# Minibinder variants against a carrier domain-containing protein

The target was a carrier domain-containing protein from Leifsonia sp. AK011.

Target sequence: MAQQIKMSATAIELEFEEAAPDASHGGAPVVDRFGMPLTPNAARMMPVATLQAAMSKALAHLKRTTPAELLKGGAGSADGTSALDSIEVIWLLAKMKRAFGHSVLDLSNVPRSQWSTLGAVSALVHDAIAEMP

Starting binder sequence: QEEEEEENEEELERRIDRALDKLVRPLLKVNKEIAKEGGDDDEEDDERYQMRFQKAFIRFIKRRGLNERILEALIEFLRQFLLLFRRERRRQ

Structure prediction before any mutation:
């Protein structure tokens, strides 16, 4: 049986150098158009519910829907919040990584169930931000 | 002089953000299609699914004149996603 795997996976993998960190504001929240934090300090000062609401707005924009419609997707989840596709979670984390200049949360060793919903992701990120220096 | 370089970096970041937003949509469509198919989580299926994401990615970049820094950011995003995608399927 012919295997096609090595041509695609290897061709796309590239090594990236770490980017220099950007200066951050110390006094006032700095957020994007959705309310997503643009600096670690803004994120640290943000209640988890505020972070969740910002993530909901960003996802609604991405999916061309509303936060209310996203909430309907949470009807089957234990915490009542939207179940998230893994691409959606990685996209949210990538936005914060680019804004902060460093990774906020590494999902490599986190069970999927702990980042399967909007509520779970916002709690994980909120806790990870609290541990940042 | 430093102001012009800083402004170019801010514009680059905005272009990366927009490119990522546009890239995620076709990838999300592929992911939803795979979920509908109900595929299993063996190694052969993972590779086949990765090819579908890679094909969508290649189509996306093929018709755009992306500079190297934007392309590098998109490739890094895809790489991280594919690693986690394989883990997600194995846990379901």
């Amino acid at each position: 049986m012919a295997q096609q795997i090595k041509m695609s996976a290897t061709a796309i993998e590239l090594e990236f150098e770490e980017a220099a960190p950007d200066a951050s504001h110390g006094g006032a929240p700095v957020v994007d158009r959705f309310g997503m934090p643009l600096t670690p300090n803004a994120a640290r000062m943000m209640p988890v519910a505020t972070l969740q609401a910002a993530m909901s707005k960003a996802l609604a924009h991405l999916k061309r829907t509303t936060p209310a419609e996203l909430l309907k997707g949470g009807a089957g989840s234990a915490d009542g919040t939207s179940a998230l596709d893994s691409i959606e979670v990685i996209w949210l984390l990538a936005k914060m990584k680019r804004a902060f200049g460093h990774s906020v949360l590494d999902l490599s060793n986190v069970p999927r169930s702990q980042w399967s919903t909007l509520g779970a992701v916002s709690a994980l990120v909120h806790d990870a931000i609290a541990e940042m220096p | 002089q430093e102001e012009e370089e800083e402004e170019n970096e801010e514009e680059l970041e905005r272009r990366i953000d927009r490119a990522l937003d546009k890239l995620v949509r076709p990838l999300l469509k592929v992911n939803k299609e795979i979920a509908k198919e109900g595929g299993d989580d063996d190694e052969e299926d993972d590779e086949r699914y990765q090819m579908r994401f890679q094909k969508a990615f290649i189509r996306f970049i093929k018709r755009r004149g992306l500079n190297e820094r934007i392309l590098e950011a998109l490739i890094e995003f895809l790489r991280q996603f594919l690693l986690l995608f394989r883990r997600e399927r194995r846990r379901q």

All structures and effects on binding described here were computed, not measured.

## Binder helices 2 and 3

Grafting L84→N and R87→Q onto the starting binder left its predicted grip about the same. In helix 3, L84 had rested against the target's I90 and L107, whereas asparagine met I90 and W115. Binder residue 87 lost its hydrogen bond to the backbone of target S108 but still touched that residue. Neither substitution was kept.

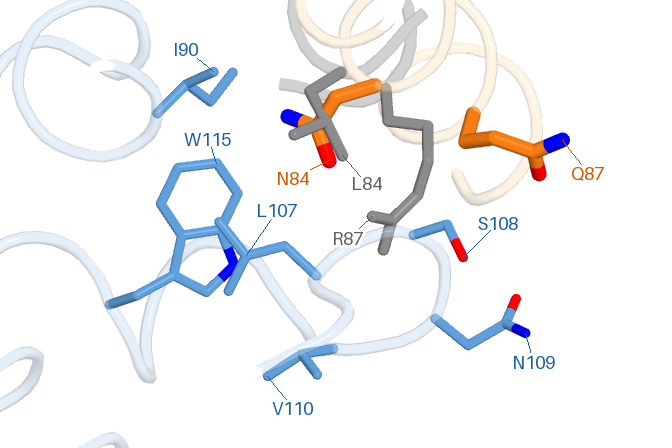
L84→N and R87→Q near target I90, L107, S108 and W115, with old side chains gray, new ones orange and target residues blue. Each close-up shows one of several predicted models, with close polar atoms joined by dashes; the text counts only contacts that most of the models share.

After Q50→D, the binder was predicted to hold on about as tightly as the running best. Neither side chain at this helix 2 position made a lasting contact with the target, which may be why the added charge mattered little, although the pose shifted. Q50 stayed.

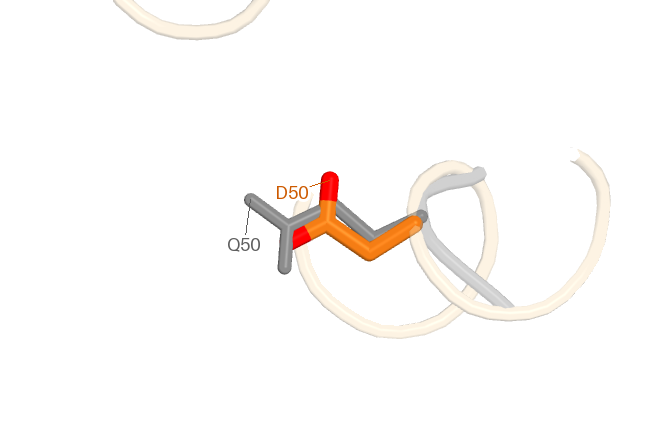
Q50→D, with the old binder overlaid on the new pose and no target residue close enough to draw.

With Q80→H in place, modelled binding was stronger than for the running best. The glutamine in helix 3 had grazed the target's I90 and K97, and histidine grazed only I90. These faint contacts did not explain the gain. The variant became the running best.

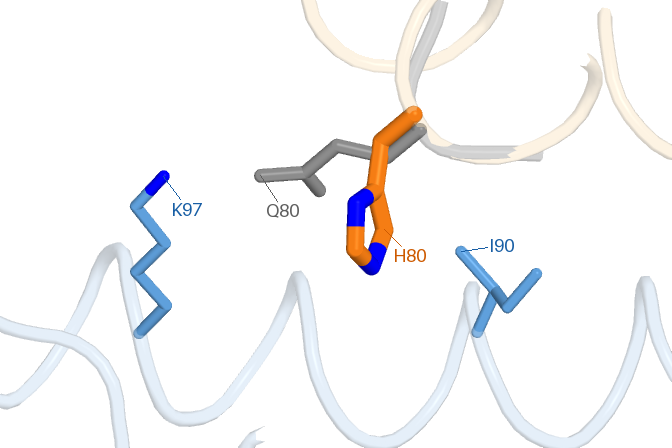
Q80→H beside target I90 and K97.

## The contact faces of helices 1 and 3

The bottom line on V24→I with L28→F was much poorer predicted binding. In helix 1, V24 had nestled among the target's L62, I87 and W91, and L28 had lain against D85, I87 and E88. The variant could not be placed reliably on the target. Enlarging both side chains may have crowded a close fit, but their effects could not be separated. Both were dropped.

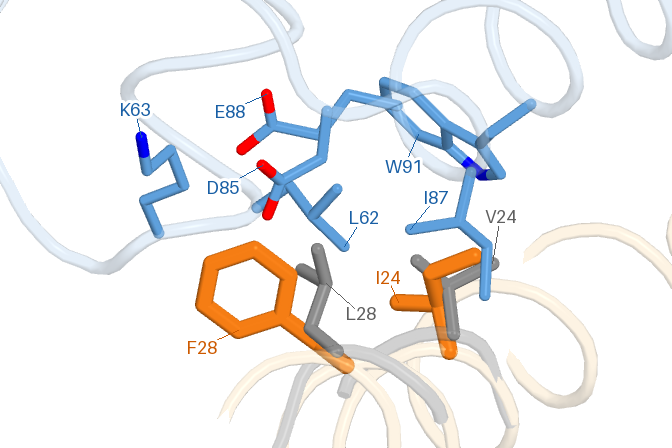
V24→I and L28→F among target L62, D85, I87, E88 and W91.

L28→M with H80→Q was likely a setback for predicted binding. The flexible methionine kept the target's I87 and E88 but exchanged D85 for L62, while binder residue 80 still only brushed I90. The pose moved, and binder R87 lost its hydrogen bond to target S108. Since H80→Q undid the earlier gain, methionine could not be blamed alone. The pair was discarded.

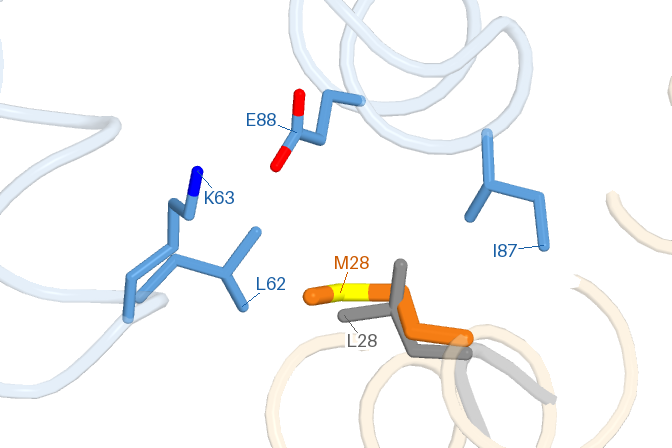
L28→M near target L62, I87 and E88, with the old binder overlaid on the new pose.

A73→L in the binder was expected to lower affinity sharply. The helix 3 alanine had just reached the target's R98, and with leucine no dependable pose emerged. A side chain extending that far from the helix may not have fitted there. A73 was retained.

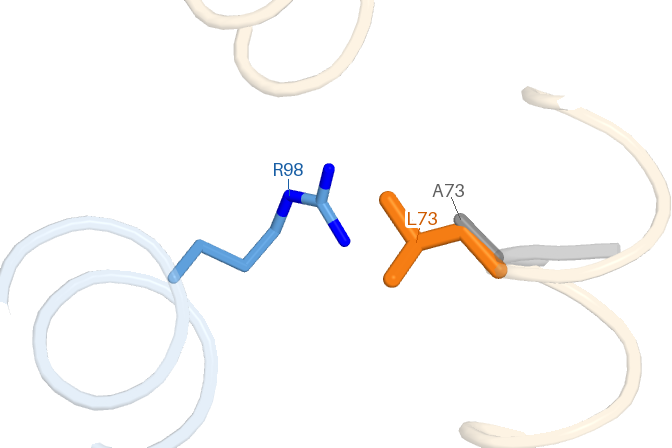
A73→L beside target R98, with the variant overlaid on the earlier design's pose.

Grafting L20→H and L84→I onto the running best greatly loosened its modelled grip. Histidine in helix 1 skimmed the target's W91 and R98, as leucine had. Binder residue 84 kept target I90 and traded L107 for W115, the same exchange seen in the neutral asparagine variant. The pose shifted, and binder F77 lost touch with target A94. A polar ring at 20 or a β-branched residue at 84 might have disturbed the helices, but the contacts did not settle which. Both leucines stayed.

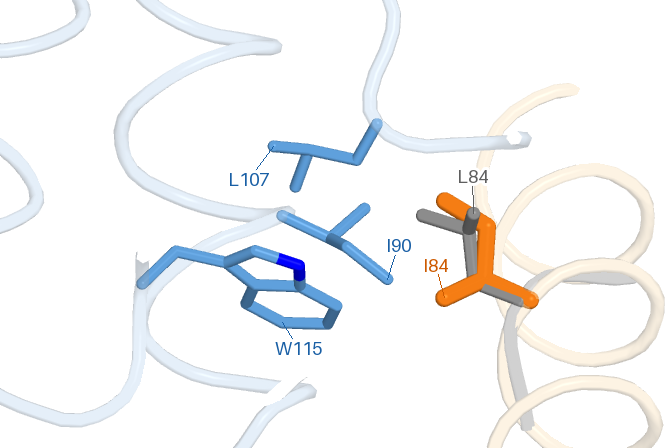
L84→I near target I90, L107 and W115, with the old binder overlaid on the new pose.

After N31→D, the binder was predicted to hold on more loosely than the running best. The helix 1 asparagine had hydrogen-bonded to the target's D85 and touched I87. Aspartate lost both interactions and placed a negative charge beside D85. Because the two side chains are nearly the same shape, repulsion and the missing hydrogen-bond donor were the likely causes. N31 stayed.

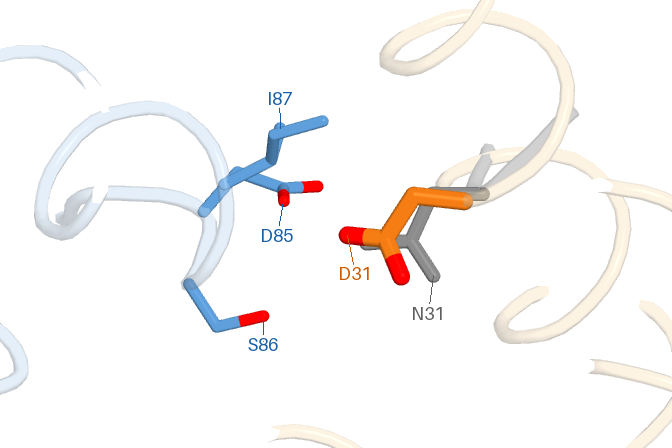
N31→D beside target D85, S86 and I87.

With L27→R and F77→W in place, computed binding was far weaker than for the running best. L27 in helix 1 had lightly touched the target's I87, and F77 in helix 3 had covered a hydrophobic patch formed by I90, W91 and A94. The variant had no trustworthy pose. Either a charge beside I87 or a larger ring on that patch could have been responsible, and neither was kept.

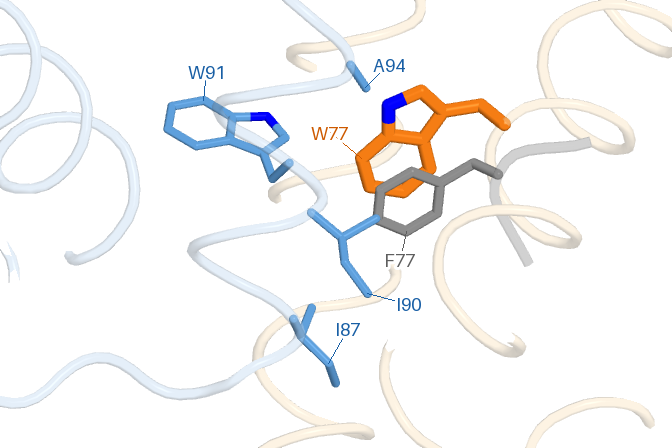
F77→W near target I87, I90, W91 and A94, with the variant overlaid on the earlier design's pose.

## Around the target's I87 and R98

The bottom line on A73→V with F81→Y was improved predicted binding. Valine, shorter than the leucine tried earlier, kept a light touch on the target's R98. F81 in helix 3 had leaned on target I87 and I90, while tyrosine leaned on S86 and I87. Its hydroxyl plausibly suited the polar serine while its ring still covered the isoleucine, though neither substitution was tested alone. Both entered the running best.

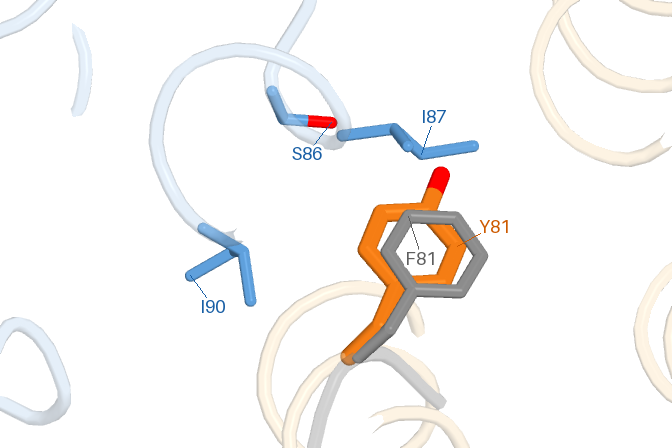
F81→Y beside target S86, I87 and I90.

L28→F with V73→K was likely a major setback for modelled binding. Phenylalanine kept the target's I87 and E88 and swapped D85 for L62. Lysine made no lasting target contact, perhaps because it was repelled by R98, which valine had grazed. A salt bridge appeared between binder E76 and target K97, but the pair was still rejected. Both variants containing F28 had fared badly, each with another substitution that could have been at fault.

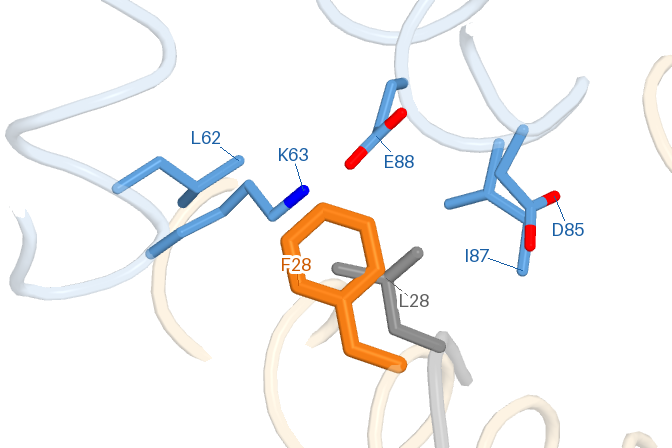
L28→F among target L62, D85, I87 and E88.

D21→P with V24→E in the binder was expected to lower affinity steeply. D21 had lain against the target's W91 and hydrogen-bonded to it, and V24 had sat among L62, I87 and W91. No reliable pose was found. Proline tends to break a helix, and glutamate would have brought a charge into hydrophobic surroundings, so either could have spoiled helix 1's fit. Both were dropped.

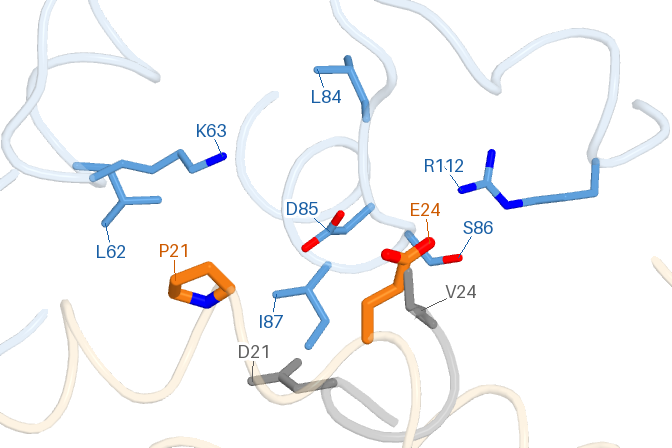
D21→P and V24→E, shown with target L62, K63, D85, S86 and I87.

Grafting N31→Q and Y81→L onto the running best loosened its predicted grip. The longer glutamine touched the target's D85 and I87, but hydrogen-bonded to S86 instead of D85. Leucine met target I87 and I90, giving up tyrosine's contact with S86. Binder K32 gained a salt bridge to target D85. The redirected hydrogen bond or the missing aromatic ring may have outweighed that gain. N31 and Y81 stayed.

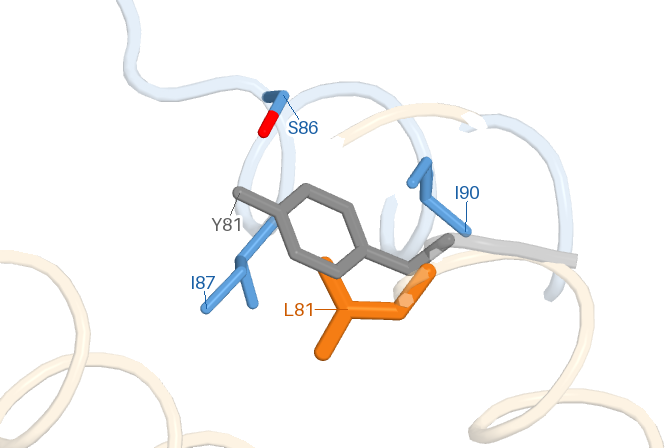
Y81→L beside target S86, I87 and I90.

After V24→A and R87→Q, the binder was predicted to hold on more tightly than the running best. Alanine kept the target's L62 and W91 but no longer reached I87. Glutamine again touched target S108 without arginine's hydrogen bond. Elsewhere, binder D21 gained a hydrogen bond to target H61, and binder D17 exchanged a salt bridge with R98 for a backbone hydrogen bond with K95. The smaller residue at 24 may have let helix 1 settle differently, but its effect was not isolated. Both substitutions were carried forward.

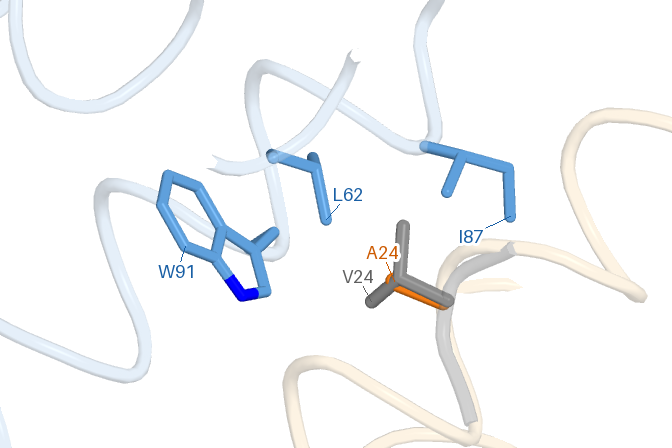
V24→A among target L62, I87 and W91.

## Around the target's I90 and W115

With H80→Q and L84→W in place, modelled binding was stronger than for the running best. H80 had by now been resting on the target's I90, and glutamine gave up that contact. L84 had met target I90, L107 and S108, whereas tryptophan spread across S86, I90, R112 and W115. Its broad ring plausibly suited the aliphatic, aromatic and arginine side chains there, although the two substitutions were judged together. The variant became the running best.

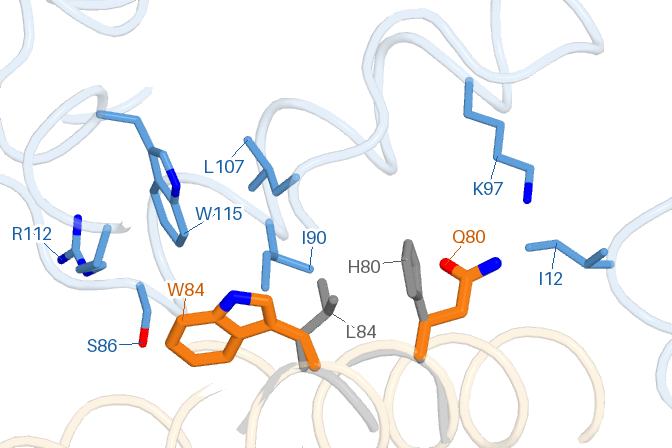
L84→W and H80→Q near target S86, I90, L107, R112 and W115, with the old binder overlaid on the new pose.

The bottom line on W84→A was far poorer predicted binding. Alanine only grazed the target's I90 and lost S86, R112 and W115. A new salt bridge from binder E88 to target R112 and a contact from binder R25 to target L62 did not compensate. This single substitution suggested that the surface covered by tryptophan mattered greatly, so W84 was retained.

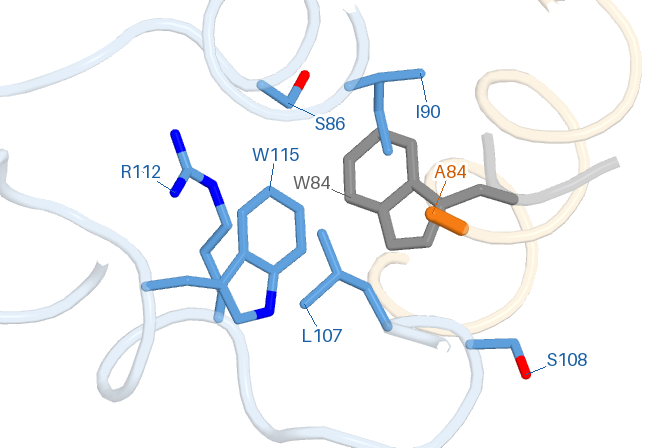
W84→A near target S86, I90, R112 and W115.

## What the target wants from a binder

The best design overall carried V24→A, A73→V, F81→Y, L84→W and R87→Q, with residue 80 back at its original glutamine. It had a confidently modelled interface and was predicted to bind far better than the starting binder.

Final binder sequence: QEEEEEENEEELERRIDRALDKLARPLLKVNKEIAKEGGDDDEEDDERYQMRFQKAFIRFIKRRGLNERILEVLIEFLRQYLLWFRQERRRQ

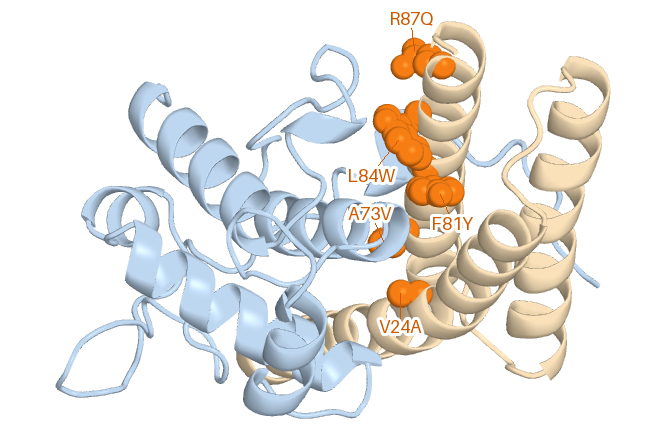
The final complex, with the target pale blue, the binder pale orange and side chains that differ from the start shown as orange spheres.

The predictions favored three aromatic residues on binder helix 3. F77 covered the target's I90, W91 and A94. Y81 lay against I87 and I90 and, in the final model, hydrogen-bonded to S86. W84 bridged S86, I90, R112 and W115. Next to the target's R98, binder position 73 suited a compact residue such as alanine or valine.

On helix 1, they favored a small nonpolar residue at 24 against the target's W91, leucines at 27 and 28 against I87, and a neutral hydrogen-bond donor, N31, at D85 and S86. Binder D21 hydrogen-bonded to target H61 and W91. Acidic binder residues also met basic target ones, with D17 and D21 pairing with K95, and E13 with R98.

The clearest things to avoid, each shown by a single substitution, were a negative charge at binder position 31, leucine at 73 and alanine at 84. Evidence from paired substitutions also cautioned, less firmly, against histidine at 20, proline at 21, extra bulk or charge at 24, arginine at 27, phenylalanine at 28, lysine at 73 and tryptophan at 77.